A binder for this site must satisfy an exposed β-strand edge, whose backbone needs hydrogen-bond partners, along with a neighbouring surface that mixes greasy, polar and charged side chains. The target is the nickel-binding C-terminal domain of a bacterial NikR-family protein.

Target sequence: MTKTTILGVLLRKRTVTSPEFQAIISRHGCNIKTRIGIHNASNNVCSPDGVILLDVIGEETDIQALENDLRAVDGAEVQKMVFKFE

Starting binder, a 91-residue minibinder: GKYEKLKKFLEKYDGKEVILDEEEFLEFLEEIKPFMDPYDYLELKYMYDDAFNSGIKNVVQIYKINDILLIVAQIVEDGKKKIRIYVKLKR

Modelled complex:
């Protein structure tokens, strides 16, 4: 069974959450194939929130550990998408 | 304001695909720093760490700031990690 797992992360209050988030990403780097950061800002307003998408790979226990670490970040909202192929 | 200064700085990249090695990207980071919101700049610094100091295969950072589109992406060219920068400014 081949699958693709995407973790979507909304980081609220980036000043507080980004260092912890980055430490998690660094610790789990071998389980992350692609990281995409998406930031919108308008009218010179400092955006406190950011969206990151992670295409995650590896053993299920490692992927679960990454997900658990991300969900433990106060101010992070995590959504998971799993697409299974025949 | 700071947005107008950022836009002015980015004009030299407008509509071009620029490929930087690691040292050139570090220079880019120092040059853009005074014109970026500190938190957006911090994310760009983290992108540098992810691209050059981690096991992550692909790192992309996309900024949409009013009429500025800035895309910063890790690429591999001849087995070496590099950064592709694309800027589009609306008129």
């Amino acid at each position: 069974m081949t699958k693709t797992t995407i973790l979507g992360v909304l980081l609220r209050k980036r000043t507080v959450t980004s260092p912890e988030f980055q430490a998690i990403i660094s610790r789990h780097g071998c389980n992350i194939k692609t990281r995409i950061g998406i930031h919108n800002a308008s009218n010179n307003v400092c955006s406190p929130d950011g969206v990151i998408l992670l295409d995650v790979i590896g053993e299920e226990t490692d992927i679960q550990a990454l997900e658990n670490d991300l969900r433990a970040v106060d101010g992070a909202e995590v959504q998971k998408m799993v697409f299974k192929f025949e | 304001g700071k947005y107008e200064k950022l836009k002015k700085f980015l004009e030299k990249y407008d509509g071009k695909e620029v490929i930087l090695d690691e040292e050139e990207f570090l220079e880019f980071l120092e040059e853009i720093k005074p014109f970026m919101d500190p938190y957006d700049y911090l994310e760009l610094k983290y992108m540098y760490d992810d691209a050059f100091n981690s096991g992550i295969k692909n790192v992309v950072q996309i900024y949409k700031i009013n009429d500025i589109l800035l895309i910063v992406a890790q690429i591999v060219e001849d087995g070496k990690k590099k950064i592709r920068i694309y800027v589009k400014l609306k008129r």

All structures and outcomes here are computed, and none is backed by experiment. Initially, the binder's second strand pairs with target Lys33 to Ala41, while its third helix faces target Arg14 to Gln22. Each variant makes replacements in the baseline, the best binder so far.

## Variant 1

What follows from helix tyrosine 39 to histidine and glutamate 43 to lysine, with strand lysine 64 to glutamate?

Result: Predicted affinity is about unchanged, and the baseline stays. Lys43 gains a hydrogen bond to target His39, but binder Asp40 loses its salt bridge to target Arg14. Gains and losses may cancel.

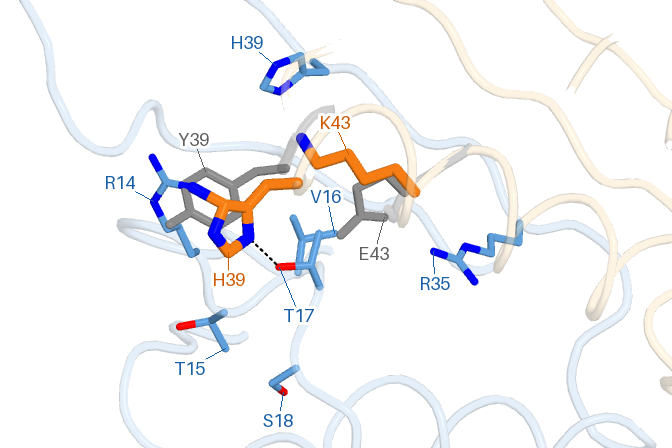
Tyrosine 39 to histidine and glutamate 43 to lysine near target Arg14, Val16 and His39, with old side chains gray, new ones orange and the target blue. Dashes in these pictures mark polar contacts in a single prediction; the text follows the consensus of the predictions, so the two can differ.

## Variant 2

How does the strand take asparagine 58 to glutamine, valine 59 to arginine and tyrosine 63 to aspartate?

Result: Predicted affinity falls. Asn58 hydrogen-bonds to target Thr34 in the baseline, but this variant cannot be placed reliably, so its contacts offer no explanation.

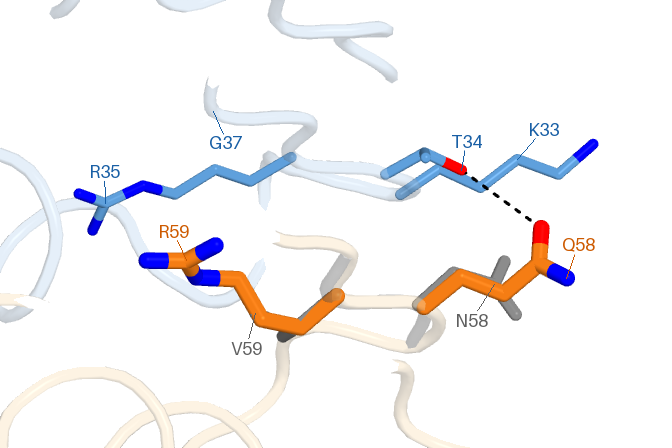
Asparagine 58 to glutamine and valine 59 to arginine near target Thr34 and Arg35.

## Variant 3

What about strand asparagine 58 to leucine, with aspartate 37 to lysine and asparagine 66 to isoleucine in loops?

Result: The variant is inferior by the score. Leucine keeps the backbone pairing but cannot hydrogen-bond to target Thr34. The binder shifts, and its Asp50 loses bonds to target Gln22 and Arg35.

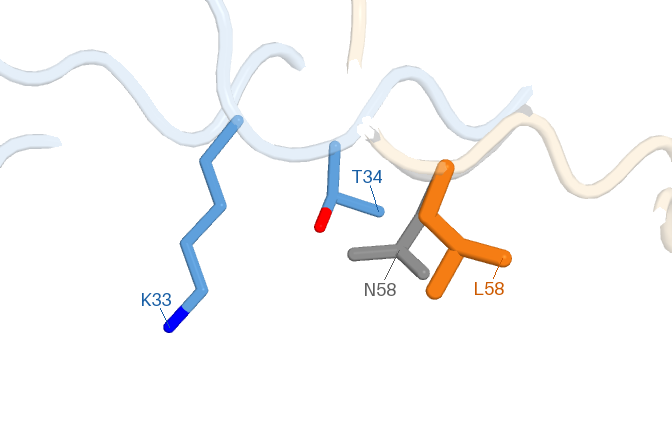
Asparagine 58 to leucine beside target Lys33 and Thr34.

## Variant 4

What comes of lysine 57 to asparagine, asparagine 58 to tryptophan, tyrosine 63 to asparagine and lysine 64 to histidine, along the strand and preceding loop?

Result: Predicted affinity is lower. The pairing slips by one residue, with binder positions 57 and 63 taking over the backbone bonds of 58 and 64. Tryptophan's bulk may contribute.

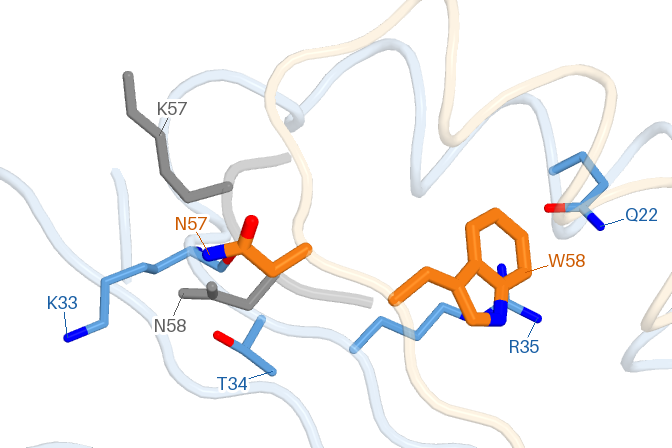
Lysine 57 to asparagine and asparagine 58 to tryptophan near target Lys33, Thr34 and Arg35.

## Variant 5

How does the binder fare with N-terminal tyrosine 3 to glutamate, helix tyrosine 39 to lysine, and strand glutamine 61 to tyrosine and isoleucine 62 to alanine?

Result: The set is predicted to be harmful. Lys39 keeps tyrosine's contacts but brings positive charge beside target Arg14. Binder Asn66 also loses its backbone bond to target Ala41, possibly loosening the pairing.

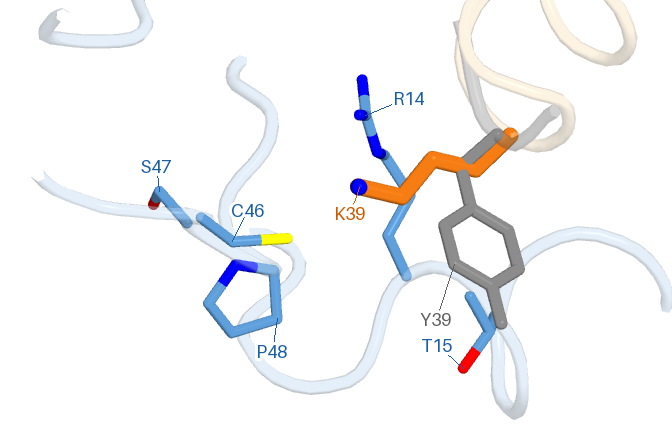
Tyrosine 39 to lysine beside target Arg14 and Thr15.

## Variant 6

What do tyrosine 63 to phenylalanine and isoleucine 65 to leucine do in the strand?

Result: Predicted affinity rises, making this the baseline. The two still rest on target His39 and Ala41 respectively, and binder Ile62 now touches target Ile38. Snugger nonpolar packing is a plausible cause.

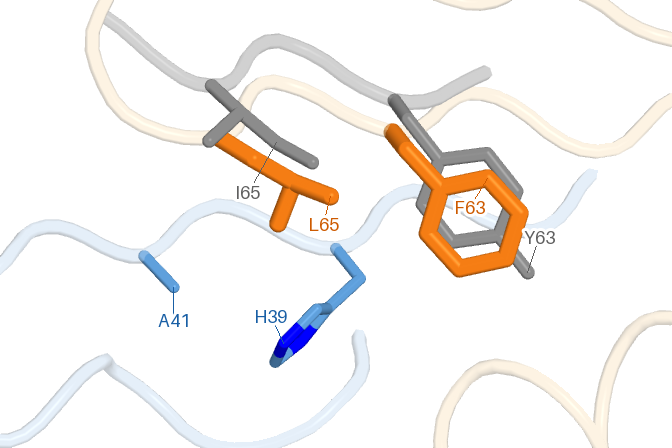
Tyrosine 63 to phenylalanine and isoleucine 65 to leucine against target His39 and Ala41.

## Variant 7

What happens with helix glutamate 43 to phenylalanine and aspartate 49 to glutamate, plus strand valine 60 to isoleucine and lysine 64 to aspartate?

Result: This variant is superior by the score and becomes the baseline. Glu43 only grazed the target, whereas Phe43 lies against target Val16 and His39, as binder Tyr39 now does. Ile60 offers a larger side chain to target Ile36. Added burial may explain the gain, though no replacement is isolated.

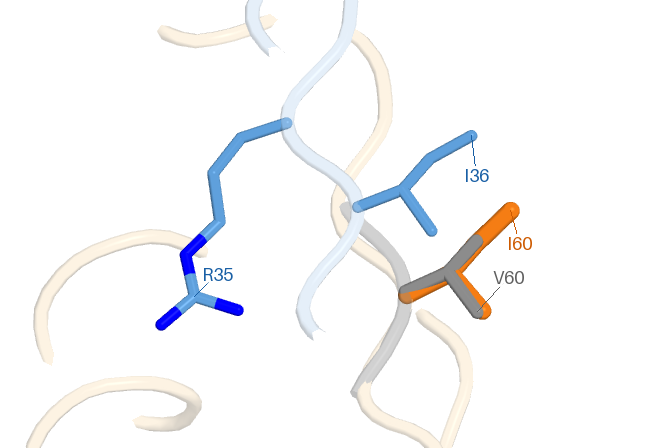
Valine 60 to isoleucine beside target Arg35 and Ile36.

## Variant 8

What is the effect of loop isoleucine 56 to leucine with strand glutamine 61 to glutamate?

Result: Predicted affinity falls sharply. Leu56 gives up isoleucine's contacts with target Gly29, Ile32 and Arg35. Glu61 forms a salt bridge to that arginine but loses glutamine's bond to the target Gly37 backbone, for which a carboxylate has no hydrogen to donate.

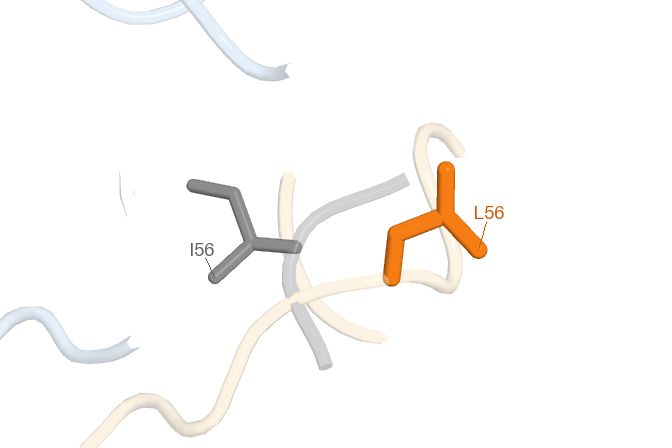
Isoleucine 56 to leucine, with the old binder overlaid on the new pose and no target residue near enough to draw.

## Variant 9

How about tyrosine 3 to leucine, helix leucine 42 to arginine, and strand isoleucine 60 to histidine and phenylalanine 63 to leucine?

Result: Predicted affinity is much lower. Position 3 loses target Ala41, but other contacts largely persist. Polar Arg42 and His60 may be poor partners for the target's greasy Val16 and Ile36.

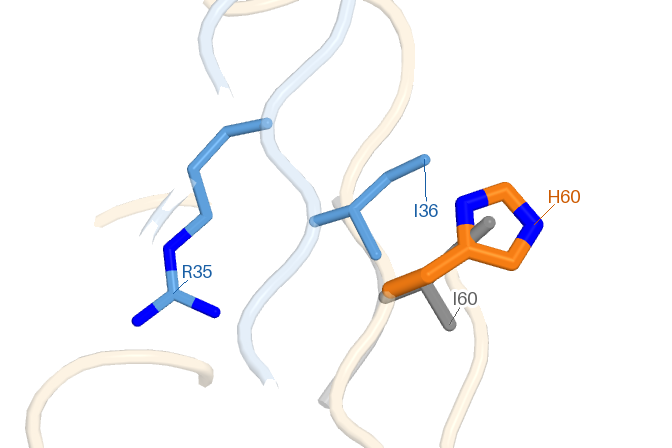
Isoleucine 60 to histidine beside target Arg35 and Ile36.

## Variant 10

Where do helix tyrosine 39 to phenylalanine and phenylalanine 43 to glutamate lead, alongside strand glutamine 61 to leucine and leucine 65 to glycine?

Result: They are predicted to be very harmful. Binder positions 39, 42 and 43 all leave target Val16, Leu61 lacks glutamine's side-chain hydrogen bonds, and Gly65 scarcely reaches target Ala41. A salt bridge from Glu43 to target Arg35 apparently cannot compensate.

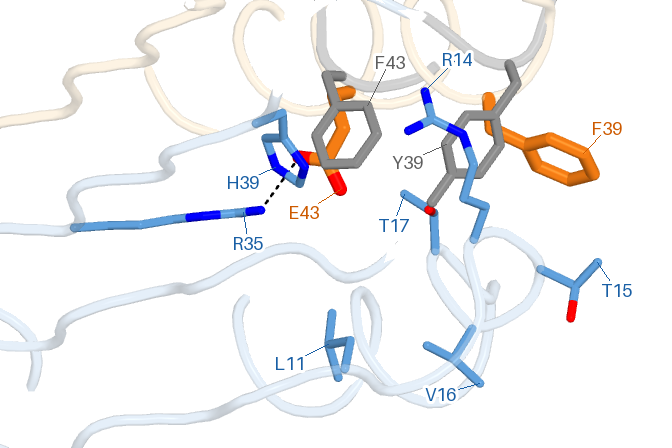
Tyrosine 39 to phenylalanine and phenylalanine 43 to glutamate near target Val16, Arg35 and His39.

## Variant 11

What results from helix aspartate 50 to glutamate and loop aspartate 78 to asparagine?

Result: The pair is predicted to be harmless, without displacing the baseline. The longer acid keeps both bonds to target Gln22 and Arg35 and also reaches target Ile25. Position 78 stays off the interface.

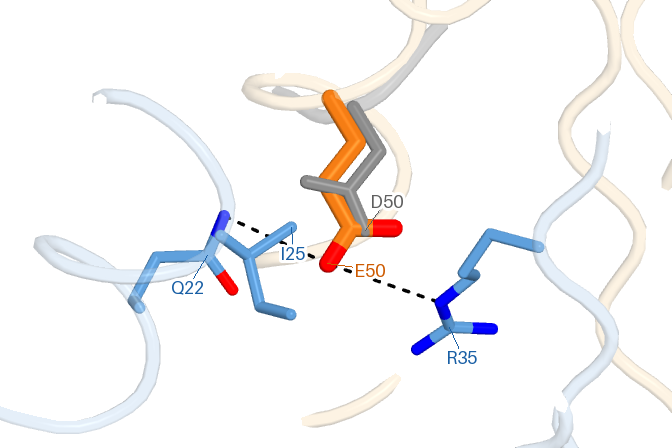
Aspartate 50 to glutamate among target Gln22, Ile25 and Arg35.

## Variant 12

What about helix tyrosine 39 to glutamate, with strand asparagine 58 to threonine, isoleucine 62 to valine and phenylalanine 63 to leucine?

Result: By the score, this variant is inferior. Glu39 trades packing on target Lys13, Val16 and His39 for a salt bridge to target Arg14. Thr58 keeps the pairing but loses asparagine's side-chain bonds. Either loss could matter.

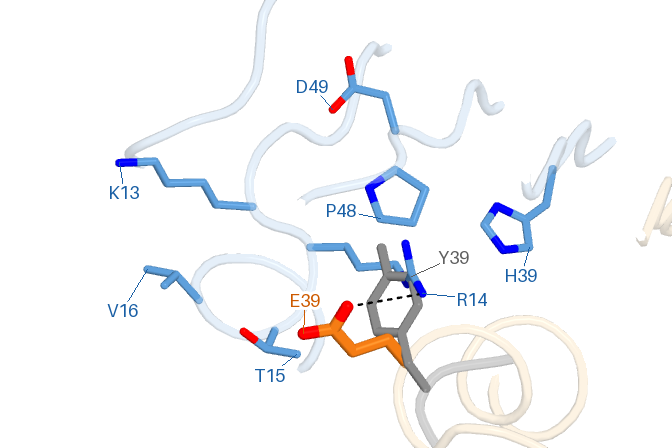
Tyrosine 39 to glutamate near target Lys13, Arg14, Val16 and His39.

## Variant 13

How does the strand respond to valine 59 to glutamate and isoleucine 60 to valine?

Result: Predicted affinity falls. Glu59 gains a salt bridge to target Arg35, but the shorter Val60 loses target Ile36, and binder Tyr39 and Asp40 leave target His39. Packing again seems to outweigh an added charge pair.

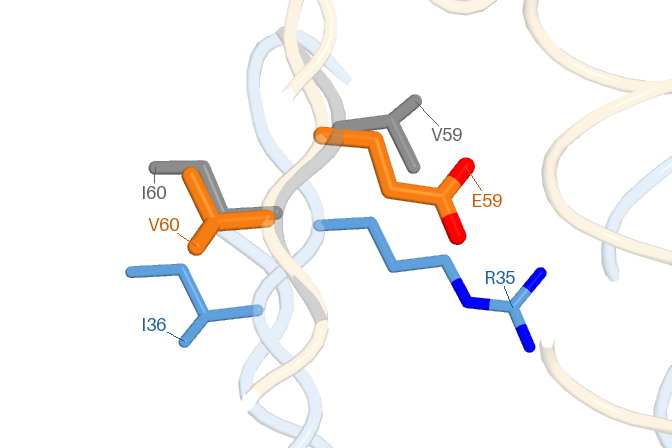
Valine 59 to glutamate and isoleucine 60 to valine beside target Arg35 and Ile36.

## Variant 14

What do helix glutamate 49 to arginine and strand phenylalanine 63 to tyrosine bring?

Result: Predicted affinity is lower. Arg49 leans more closely on target Gln22, and Tyr63 still covers target His39, so the contacts leave the drop unexplained.

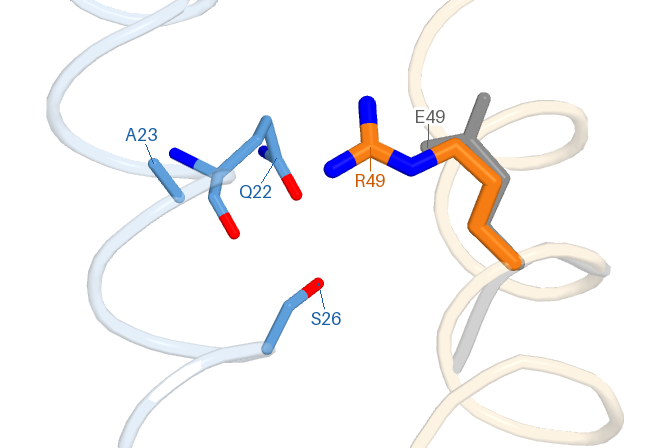
Glutamate 49 to arginine near target Gln22 and Ser26.

## Variant 15

What follows from helix leucine 42 to histidine and glutamate 49 to leucine, with loop glycine 55 to asparagine and isoleucine 56 to leucine?

Result: The variant is far inferior by the score. Leu56 stays in contact this time, but binder Lys57 and Asn58 lose their backbone bonds to target Lys33, and Asn58 its bond to target Thr34. Losing flexible glycine may distort the strand's entrance.

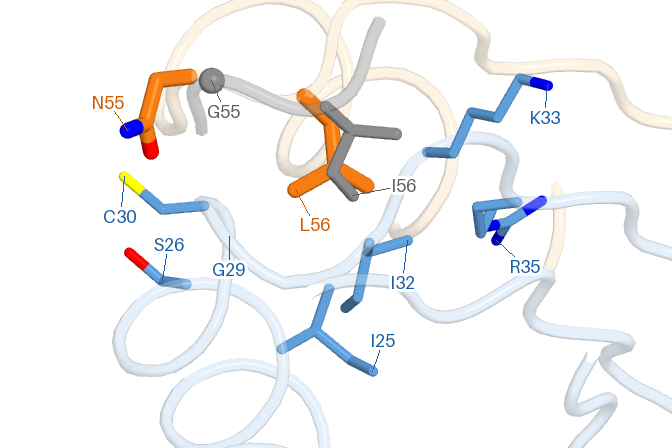
Glycine 55 to asparagine and isoleucine 56 to leucine near target Gly29, Ile32 and Lys33.

## Variant 16

How do N-terminal lysine 2 to leucine and tyrosine 3 to phenylalanine fare with helix leucine 42 to glutamine and loop glycine 55 to tyrosine?

Result: Together they are predicted to be harmful. Tyr55 reaches target Cys30, but Phe3 loses target Ala41 and Gln42 loses target Thr17. Glutamine probably suits the patch around target Val16 less well than leucine.

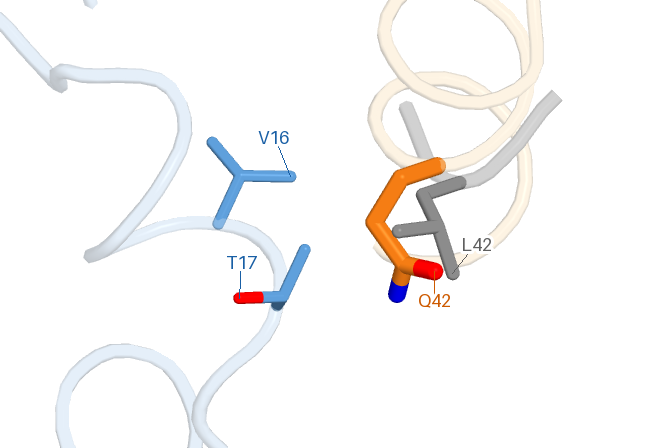
Leucine 42 to glutamine beside target Val16 and Thr17.

## Variant 17

What happens with N-terminal lysine 2 to tyrosine, plus strand phenylalanine 63 to methionine and aspartate 64 to asparagine?

Result: Predicted affinity is higher, and this becomes the baseline. Met63 keeps the contact with target His39, while Tyr2 only brushes target Asn43. Asn64 adds a hydrogen bond to target Asn40, and binder Asn66 gains a backbone bond to target Ala41, perhaps securing the strand's far end.

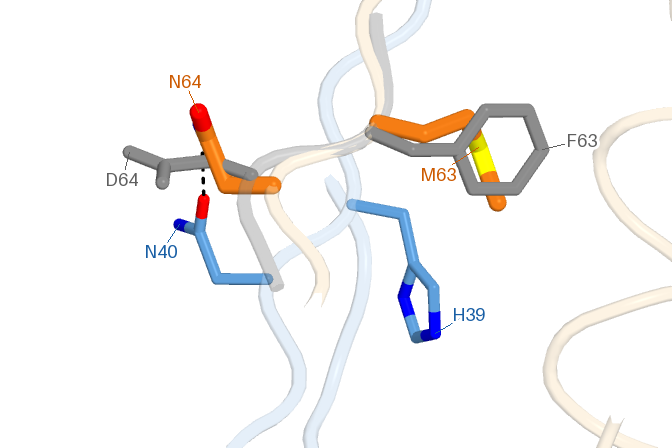
Phenylalanine 63 to methionine and aspartate 64 to asparagine beside target His39 and Asn40.

## The final design

Variant 17 is the best overall, building on the replacements of variants 6 and 7. Its interface is confidently modelled, and its predicted affinity is far higher than the starting binder's.

Final sequence: GYYEKLKKFLEKYDGKEVILDEEEFLEFLEEIKPFMDPYDYLFLKYMYEDAFNSGIKNVIQIMNLNDILLIVAQIVEDGKKKIRIYVKLKR

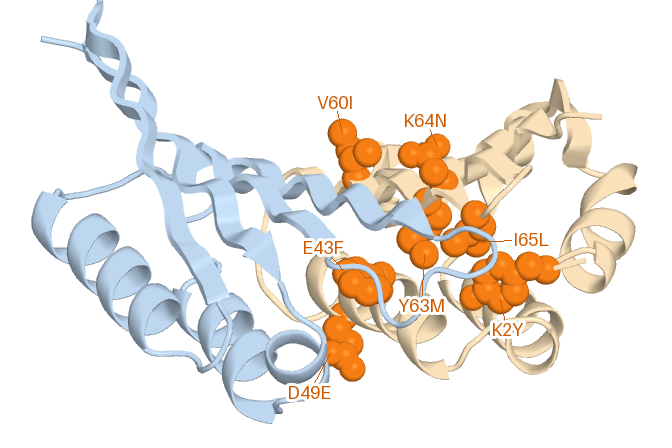
The final complex, with the target pale blue, the binder pale orange and side chains differing from the start as orange spheres.

## What this target wants

The predictions favor unbroken backbone pairing from binder positions 57 to 66. Along it, they favor amides at 58, 61 and 64 to hydrogen-bond with target Thr34, Arg35 and Asn40, isoleucine at 60 against target Ile36, and methionine or phenylalanine at 63 over target His39. In the preceding loop, Gly55 and Ile56 are best kept.

On the binder's helix, they favor Tyr39, Leu42 and Phe43 clustered around target Val16, and either acid at 50 to engage target Gln22 and Arg35.

The changes to avoid appear to be replacing Asn58, putting polar side chains at 42 or 60, and trading packing for extra salt bridges. Because replacements always come in groups, these preferences for single positions remain inferences.